The target was a thioredoxin family protein from Thermodesulfobacteriota.

Target sequence: MKIEVLGSGCKKCEELYENTKTALFELQKDIILEKISDVNYIAKMGVFMTPALVINGNVVSVGKSLSKDEIKTKILEYSKNE

Starting nanobody, numbered sequentially along its chain: QVQLQESGGGSVQPGGSLTLSCAASGYTSSLVNMGWFRQAPGKENEGVAAIDISDGETTYADSVKGRFTISRDNAKDTVYLRMNSLKPEDTAIYYCASHARIEGRPGLKVYWGQGTQVTVSS

Co-folded model of the target and the binder:
């Protein structure tokens, strides 16, 4: 499983990234987490406003700073479908 | 499947106003948001404004805050972008886009319109 946080340099972007790190630590999962700031990639994914959360190449949230618990829920949903 | 069709583009003078429309058709109950990107000549795509369908929350690029307003007609799967105080740097092709749920699976699929030209020049 690969998780990407799209966007940097904004308050919500940094909050989402930190909340994602915390969620992964609390789940005790060895999951690849990347922070993506490439404007072309972000636009290609249809992300109107940063930040975005992407799991296995699928956008699951756009323009929101999710809580760590919301992020855990999204991760677990993807784990059950895989 | 969802189809998106933009309308309302055109030419205006600086300081003018213009309203774009994006009509969604097809399996529109799957939509989670709708919004606008723009691509100016020689530049990359830029997100402009978006609206969340479930709670109505809006987001705007800093470059358009206070000048542009996104709204949705609940009865017609249609989103509007009202653009006021237009500047030459707002000249671009404006694309409607939307994320939609994939039935029975987590994740979102993105749909794009074909674009509508907005030109701001004296």
């Amino acid at each position: 499983m690969k998780i990407e946080v799209l966007g940097s340099g904004c308050k919500k972007c940094e909050e989402l990234y930190e909340n994602t790190k915390t969620a992964l630590f609390e789940l005790q999962k060895d999951i690849i987490l990347e922070k993506i700031s490439d404007v072309n990639y972000i636009a290609k994914m249809g992300v109107f406003m940063t930040p975005a959360l992407v799991i296995n190449g699928n956008v699951v949230s756009v323009g929101k700073s999710l809580s760590k618990d919301e992020i855990k829920t999204k991760i677990l949903e993807y784990s059950k479908n895989e | 499947q969802v189809q998106l069709q933009e309308s309302g583009g055109g030419s205006v003078q600086p300081g003018g106003s213009l309203t774009l429309s994006c009509a969604a058709s097809g399996y529109t109950s799957s939509l989670v948001n709708m919004g606008w990107f723009r691509q100016a000549p020689g530049k990359e795509n830029e997100g402009v404004a978006a609206i969340d369908i479930s709670d109505g929350e809006t987001t705007y690029a800093d470059s358009v805050k206070g000048r542009f307003t996104i709204s949705r007609d609940n009865a017609k799967d249609t989103v509007y972008l009202r653009m006021n105080s237009l500047k030459p740097e707002d000249t671009a092709i404006y694309y409607c886009a939307s994320h939609a749920r994939i039935e029975g699976r987590p994740g979102l699929k993105v749909y794009w319109g074909q674009g509508t030209q907005v030109t701001v020049s004296s």

All structures and binding changes described here were computed, not measured.

## Variant 1: A50L

A50, in the binder's CDR2, rested against target F48. A50L was predicted to outperform the starting design by a wide margin and became the current lead. Leucine reached target M49 and V62 as well, probably filling hydrophobic space that alanine left empty. Nearby, binder T58 and T59 gained hydrogen bonds to target K12, and T59 another to the target G63 backbone.

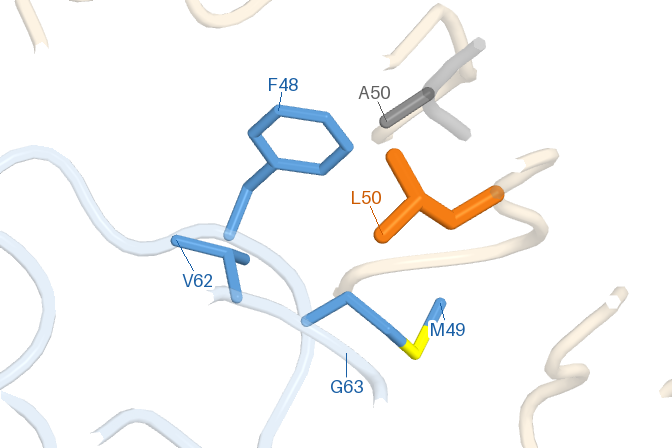
A50L beside target F48, M49, V62 and G63, with the old side chain gray, the new one orange and target residues blue. Throughout, dashed lines are the polar contacts of just the one model drawn; the text goes by what most predictions agree on, which may be fewer bonds.

## Variant 2: L50F + H99I

Binder L50 touched target F48, M49 and V62, while H99 in CDR3 shared F48 and V62 and hydrogen-bonded to the target G46 backbone. With L50F + H99I, predicted binding fell sharply. The variant could not be placed reliably, so its contacts were unknown. Phenylalanine may have crowded the site, and isoleucine cannot supply histidine's hydrogen bond.

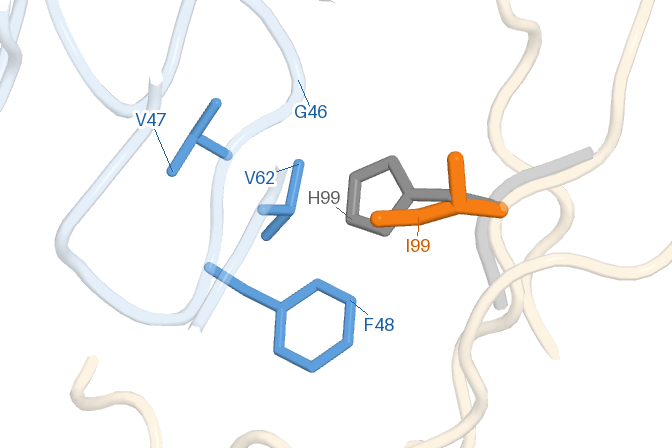
H99I laid onto the earlier design's pose, with target G46, V47, F48 and V62.

## Variant 3: T59R + G107P

Binder T59 hydrogen-bonded to target K12 and G63 and touched M49; G107 in CDR3 only grazed target N58, V59 and Y78. The model indicated impaired binding for T59R + G107P. Arginine exchanged threonine's hydrogen bonds for one to the target T50 backbone and brought positive charge against K12, a possible penalty. Proline met target N58 but may have constrained the loop.

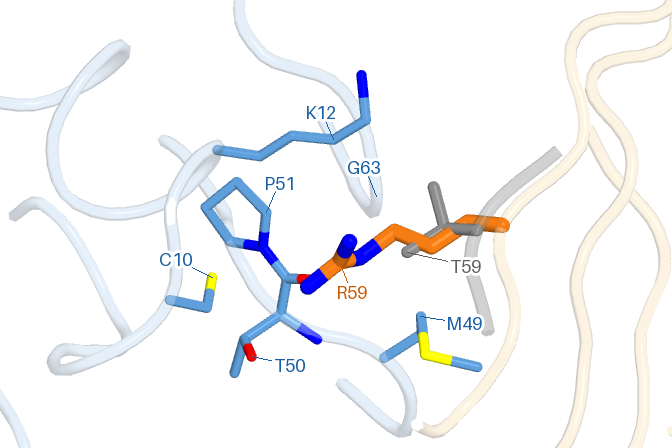
T59R among target C10, K12, M49, T50, P51 and G63.

## Variant 4: G107I + V110L

Binder G107 had little contact, and V110, also in CDR3, lay against target G46 and F48. On this prediction, G107I + V110L made binding stronger, and the variant became the current lead. Isoleucine settled against target N58 and Y78, while leucine kept valine's partners. Additional buried nonpolar surface probably helped, although neither substitution was tested alone.

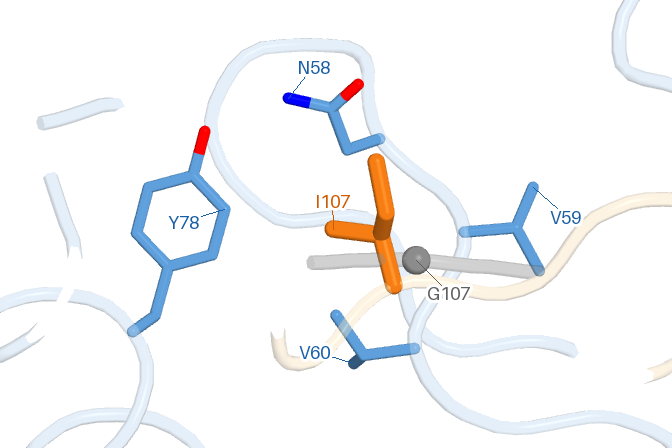
G107I with target N58, V59, V60 and Y78.

## Variant 5: H99F + E103P

Binder H99 bonded to the target G46 backbone, whereas E103 in CDR3 had no lasting target contact. H99F + E103P made the binder a worse predicted partner. Phenylalanine still touched target F48 and V62 but lost the hydrogen bond, a plausible cause. Proline also stayed clear of the target, though it could have altered the loop.

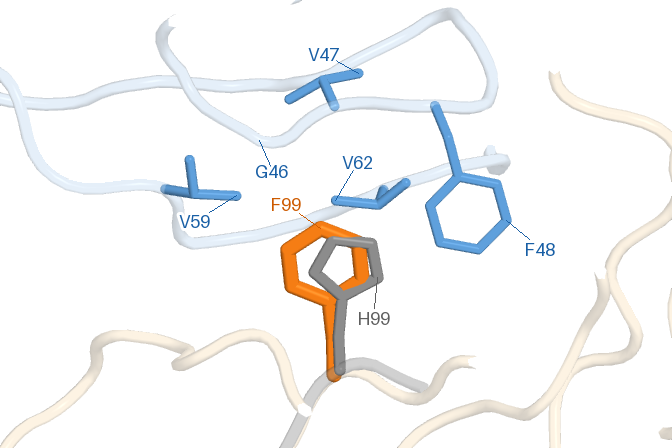
H99F with target G46, V47, F48, V59 and V62.

## Variant 6: G35M + T59Q

Binder G35 in CDR1 just brushed target F48, and T59 linked target K12, M49 and G63. With G35M + T59Q, the modelled grip was far weaker. The binder shifted: methionine made little contact, and glutamine touched target F48 and M49 without threonine's hydrogen bonds. Binder L50 lost target M49 and V62, and binder D52 lost its salt bridge to target K64. The longer side chains may have displaced CDR2.

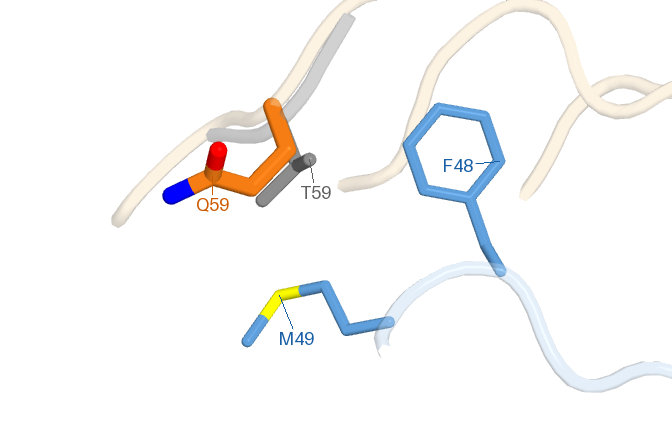
T59Q with target F48 and M49, the old binder laid onto the new pose.

## Variant 7: P106H + I107T

In the binder's CDR3, P106 lay against target E77, Y78 and N81, and I107 against N58 and Y78. P106H + I107T was predicted to underperform the current lead. The histidine residue formed hydrogen bonds with target N81 and E82, but both positions lost Y78. Those polar gains apparently did not repay uncovering the aromatic ring.

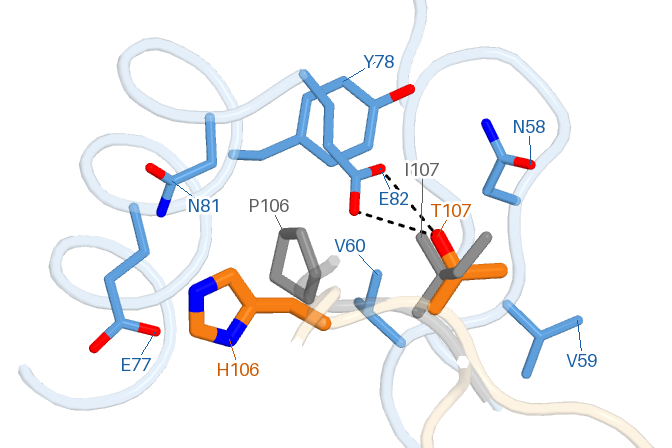
P106H + I107T with target N58, V59, V60, E77, Y78, N81 and E82.

## Variant 8: D52W

Binder D52 in CDR2 formed a salt bridge with target K64. With D52W, computed binding dropped steeply. Tryptophan touched target G63 and K64 but could not pair with the charge, and binder T59 lost its hydrogen bond to target K12. This single substitution suggested that bulk was no replacement for an acid here.

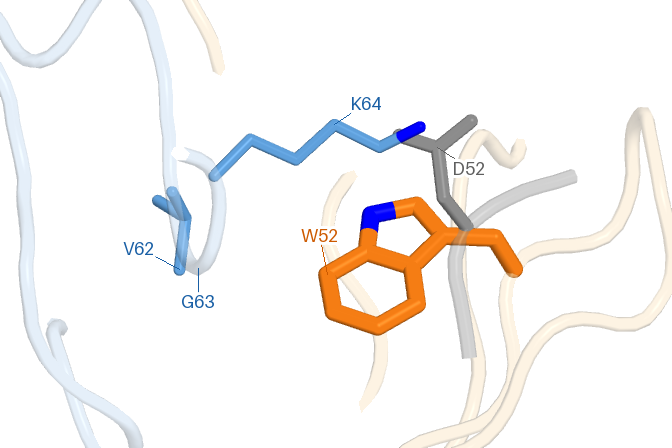
D52W with target V62, G63 and K64.

## Variant 9: I107S + L110V

Binder I107 covered target N58 and Y78, and L110 covered G46 and F48. The model returned severely impaired binding for I107S + L110V. Serine kept only target N58, valine kept leucine's partners, and binder P106 lost target N81. Both side chains shrank, probably burying less hydrophobic surface.

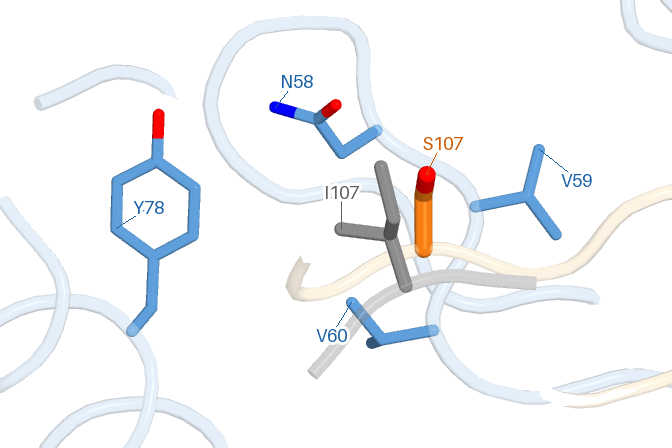
I107S with target N58, V59, V60 and Y78.

## Variant 10: P106R + L110V

Binder P106 sat against target E77, Y78 and N81, and L110 against G46 and F48. By prediction, P106R + L110V made binding much weaker. Arginine hydrogen-bonded to the target Y78 backbone, but neither it nor binder I107 remained packed against that residue. Proline's rigidity may have held the loop there, though valine, with unchanged partners, could have shared the blame.

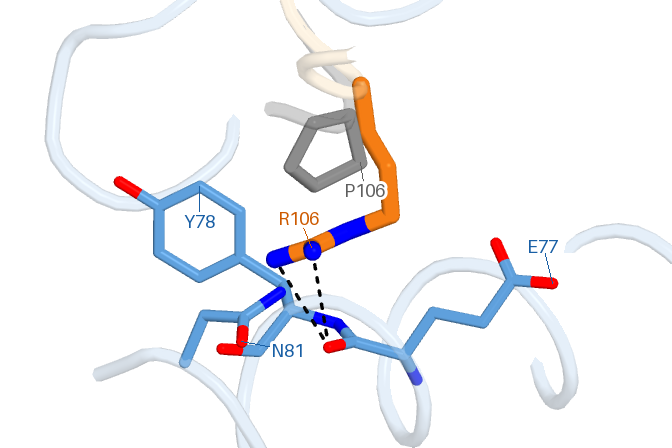
P106R with target E77, Y78 and N81.

## Variant 11: I107G + L110T

Binder I107 and L110 each touched a target aromatic residue, Y78 and F48 respectively. I107G + L110T left the binder far worse at binding in the model. Glycine only skimmed the surface, and threonine gained a hydrogen bond to the target G46 backbone but lost F48. Again, new polar contact seemed poor compensation for lost hydrophobic cover.

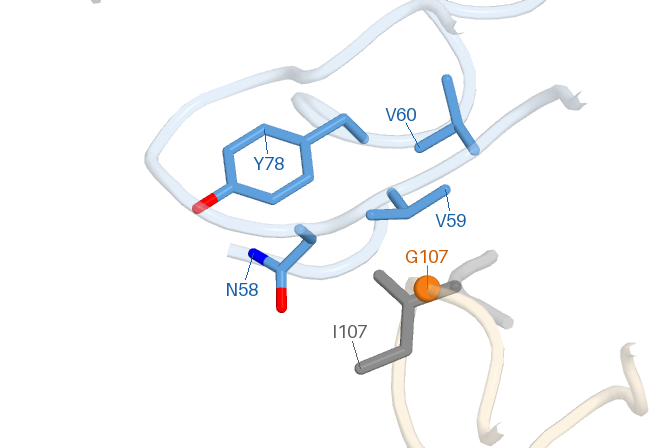
I107G with target N58, V59, V60 and Y78.

## Variant 12: R105K + L108V

In the binder's CDR3, R105 grazed target N58, while L108 paired backbone to backbone with target V59 and lay along V59, V60 and S61. With R105K + L108V, the predicted grip loosened. Lysine found no stable partner. Valine preserved the backbone bond but lost target V60 and S61, suggesting that leucine's reach mattered.

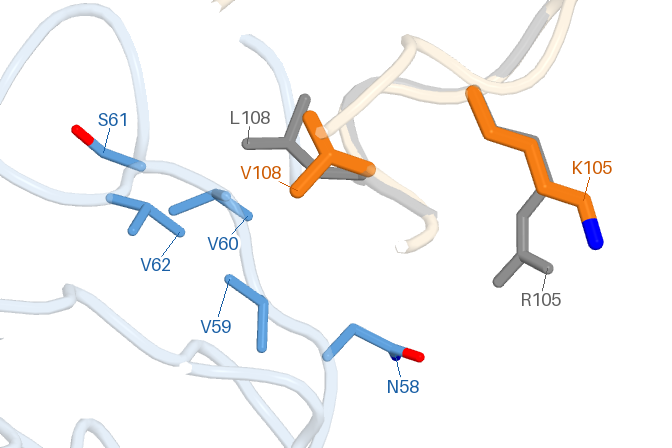
R105K + L108V with target N58, V59, V60, S61 and V62.

## Variant 13: T58I + A97G

Binder T58 in CDR2 bonded through its backbone to target K12, and A97 in CDR3 touched target F48. T58I + A97G outperformed the current lead in the prediction and replaced it. Isoleucine kept the same bond and glycine nearly lost F48, so local contacts did not explain the gain. A subtle repositioning may have helped: binder E57 now touched target K64, and binder R101 formed a salt bridge with target E77, albeit close to the positive K74.

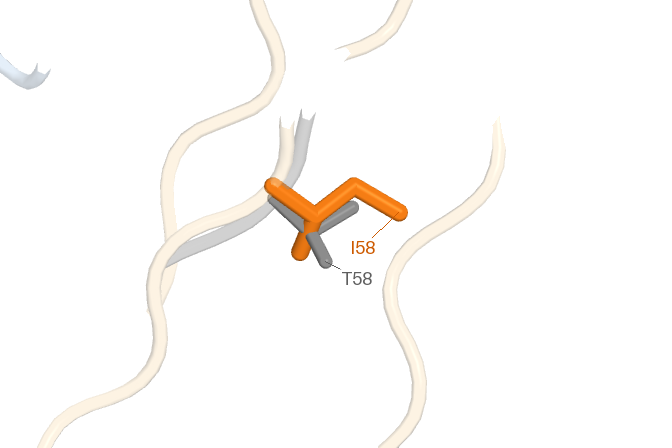
T58I, with no target residue close enough to be drawn.

## Variant 14: D55P + R101W

Binder D55 in CDR2 and R101 in CDR3 formed salt bridges with target K64 and E77, respectively. With D55P + R101W, expected binding went far down. Proline left the target, and tryptophan merely brushed target V60 and K74. Binder D52 and E57 also lost their interactions with target K64, so disrupted charge pairing was a likely cause.

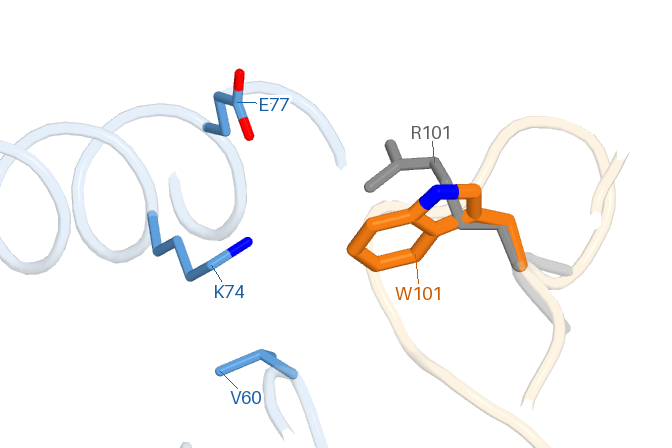
R101W with target V60, K74 and E77.

## Variant 15: G97A + H99F

Binder G97 scarcely reached target F48, while H99 touched F48 and V62 and bonded to G46. The model reported impaired binding for G97A + H99F. Alanine regained target F48, but phenylalanine again gave up the G46 hydrogen bond, which probably mattered more.

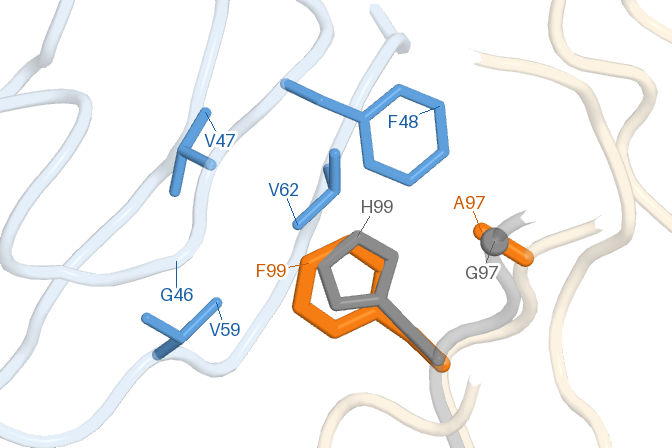
G97A + H99F with target G46, V47, F48, V59 and V62.

## Variant 16: L50F + L108F

Binder L50 nestled against target F48, M49 and V62, and L108 followed the target strand from V59 to S61. On this prediction, L50F + L108F weakened binding greatly. No trustworthy binding arrangement emerged. Both variants containing L50F ended this way, hinting that the ring was too bulky, although it was never tested alone.

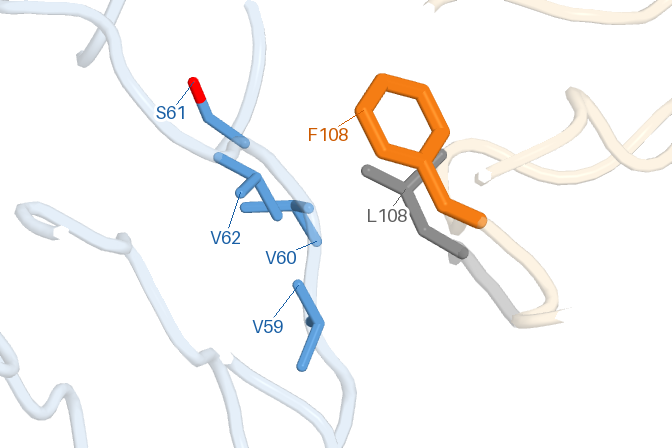
L108F with target V59, V60, S61 and V62.

## Variant 17: H99F

Binder H99 combined contact with target F48 and V62 with its G46 hydrogen bond. H99F alone made the design a much poorer predicted binder. Phenylalanine kept the nonpolar contacts, but the hydrogen bond disappeared, as did binder R101's salt bridge to target E77. Histidine's ring nitrogen therefore probably supplied something a nonpolar ring could not.

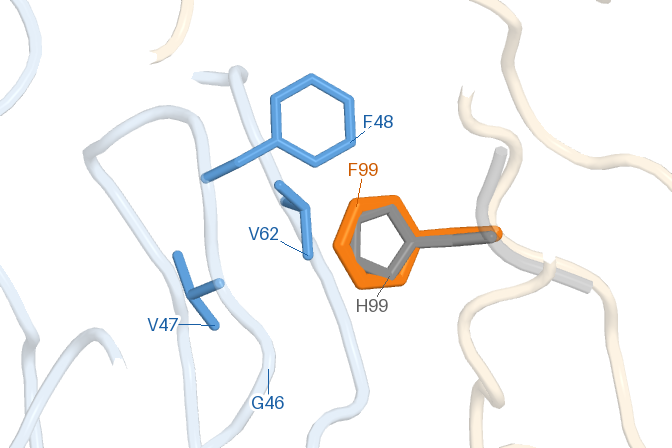
H99F with target G46, V47, F48 and V62.

## Variant 18: D55E + H99V

Binder D55 paired with target K64, and H99 with the target G46 backbone. With D55E + H99V, the computed grip was far worse, and the variant could not be positioned with confidence. Glutamate kept the charge with extra length, while valine removed both ring and hydrogen-bond donor. Given the other results at position 99, valine was the likelier cause.

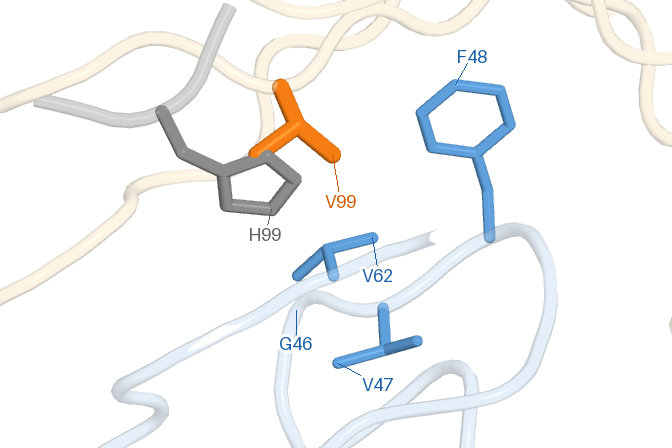
H99V with target G46, V47, F48 and V62.

## Variant 19: R105Y + P106W

Binder R105 by now formed a salt bridge with target E82, and P106 touched target E77, Y78 and N81. R105Y + P106W was predicted to fall short of the current lead. Tyrosine made no persistent contact, and tryptophan lay against target V60 and Y78. Binder R101 lost target E77 and binder I107 lost target Y78, suggesting that the large rings unsettled the loop.

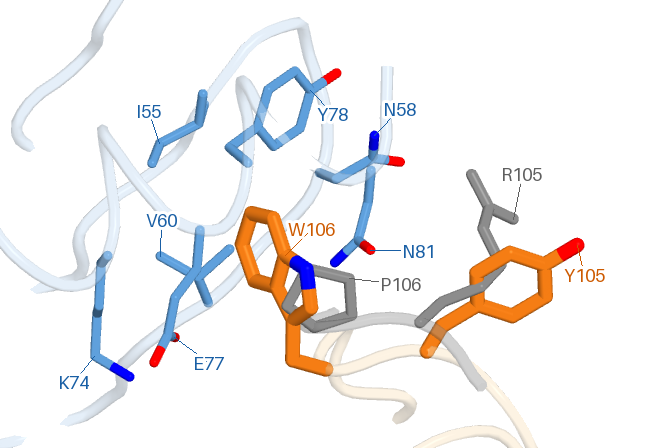
R105Y + P106W with target I55, N58, V60, K74, E77, Y78 and N81.

## What the predictions favored

The best design was variant 13, carrying A50L + T58I + A97G + G107I + V110L, and it was predicted to bind far better than the starting nanobody.

Final sequence: QVQLQESGGGSVQPGGSLTLSCAASGYTSSLVNMGWFRQAPGKENEGVALIDISDGEITYADSVKGRFTISRDNAKDTVYLRMNSLKPEDTAIYYCGSHARIEGRPILKLYWGQGTQVTVSS

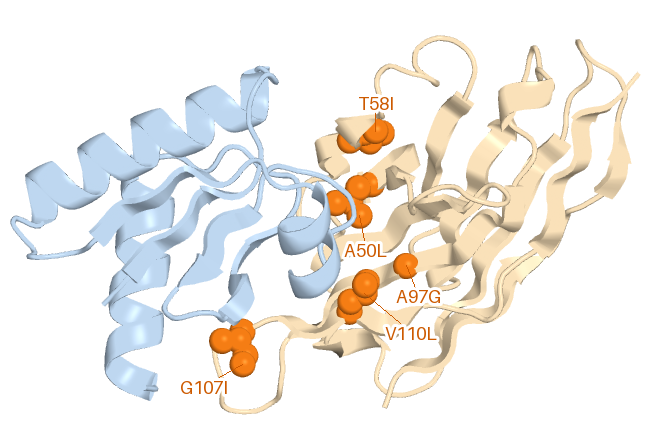
The final complex, with the target pale blue, the binder pale orange and side chains that differ from the start as orange spheres.

The predictions favored aliphatic side chains over the target's hydrophobic surface: leucine at binder position 50 against target F48, M49 and V62, leucine at 110 against F48, and leucine at 108 along the V59 strand. Binder P106 and I107 covered target Y78. Of the gains, only A50L was isolated.

Around that surface, they favored specific polar partners: binder H99 for the target G46 backbone, T59 for target K12 and G63, aspartates at 52 and 55 for target K64, and arginines at 101 and 105 for target E77 and E82.

They disfavored nonpolar replacements for binder H99 and tryptophan in place of D52. On less direct evidence from paired substitutions, they also argued against aromatic bulk at binder positions 50 and 108, longer side chains at 59, replacing P106, and smaller or polar residues at 107, 108 and 110.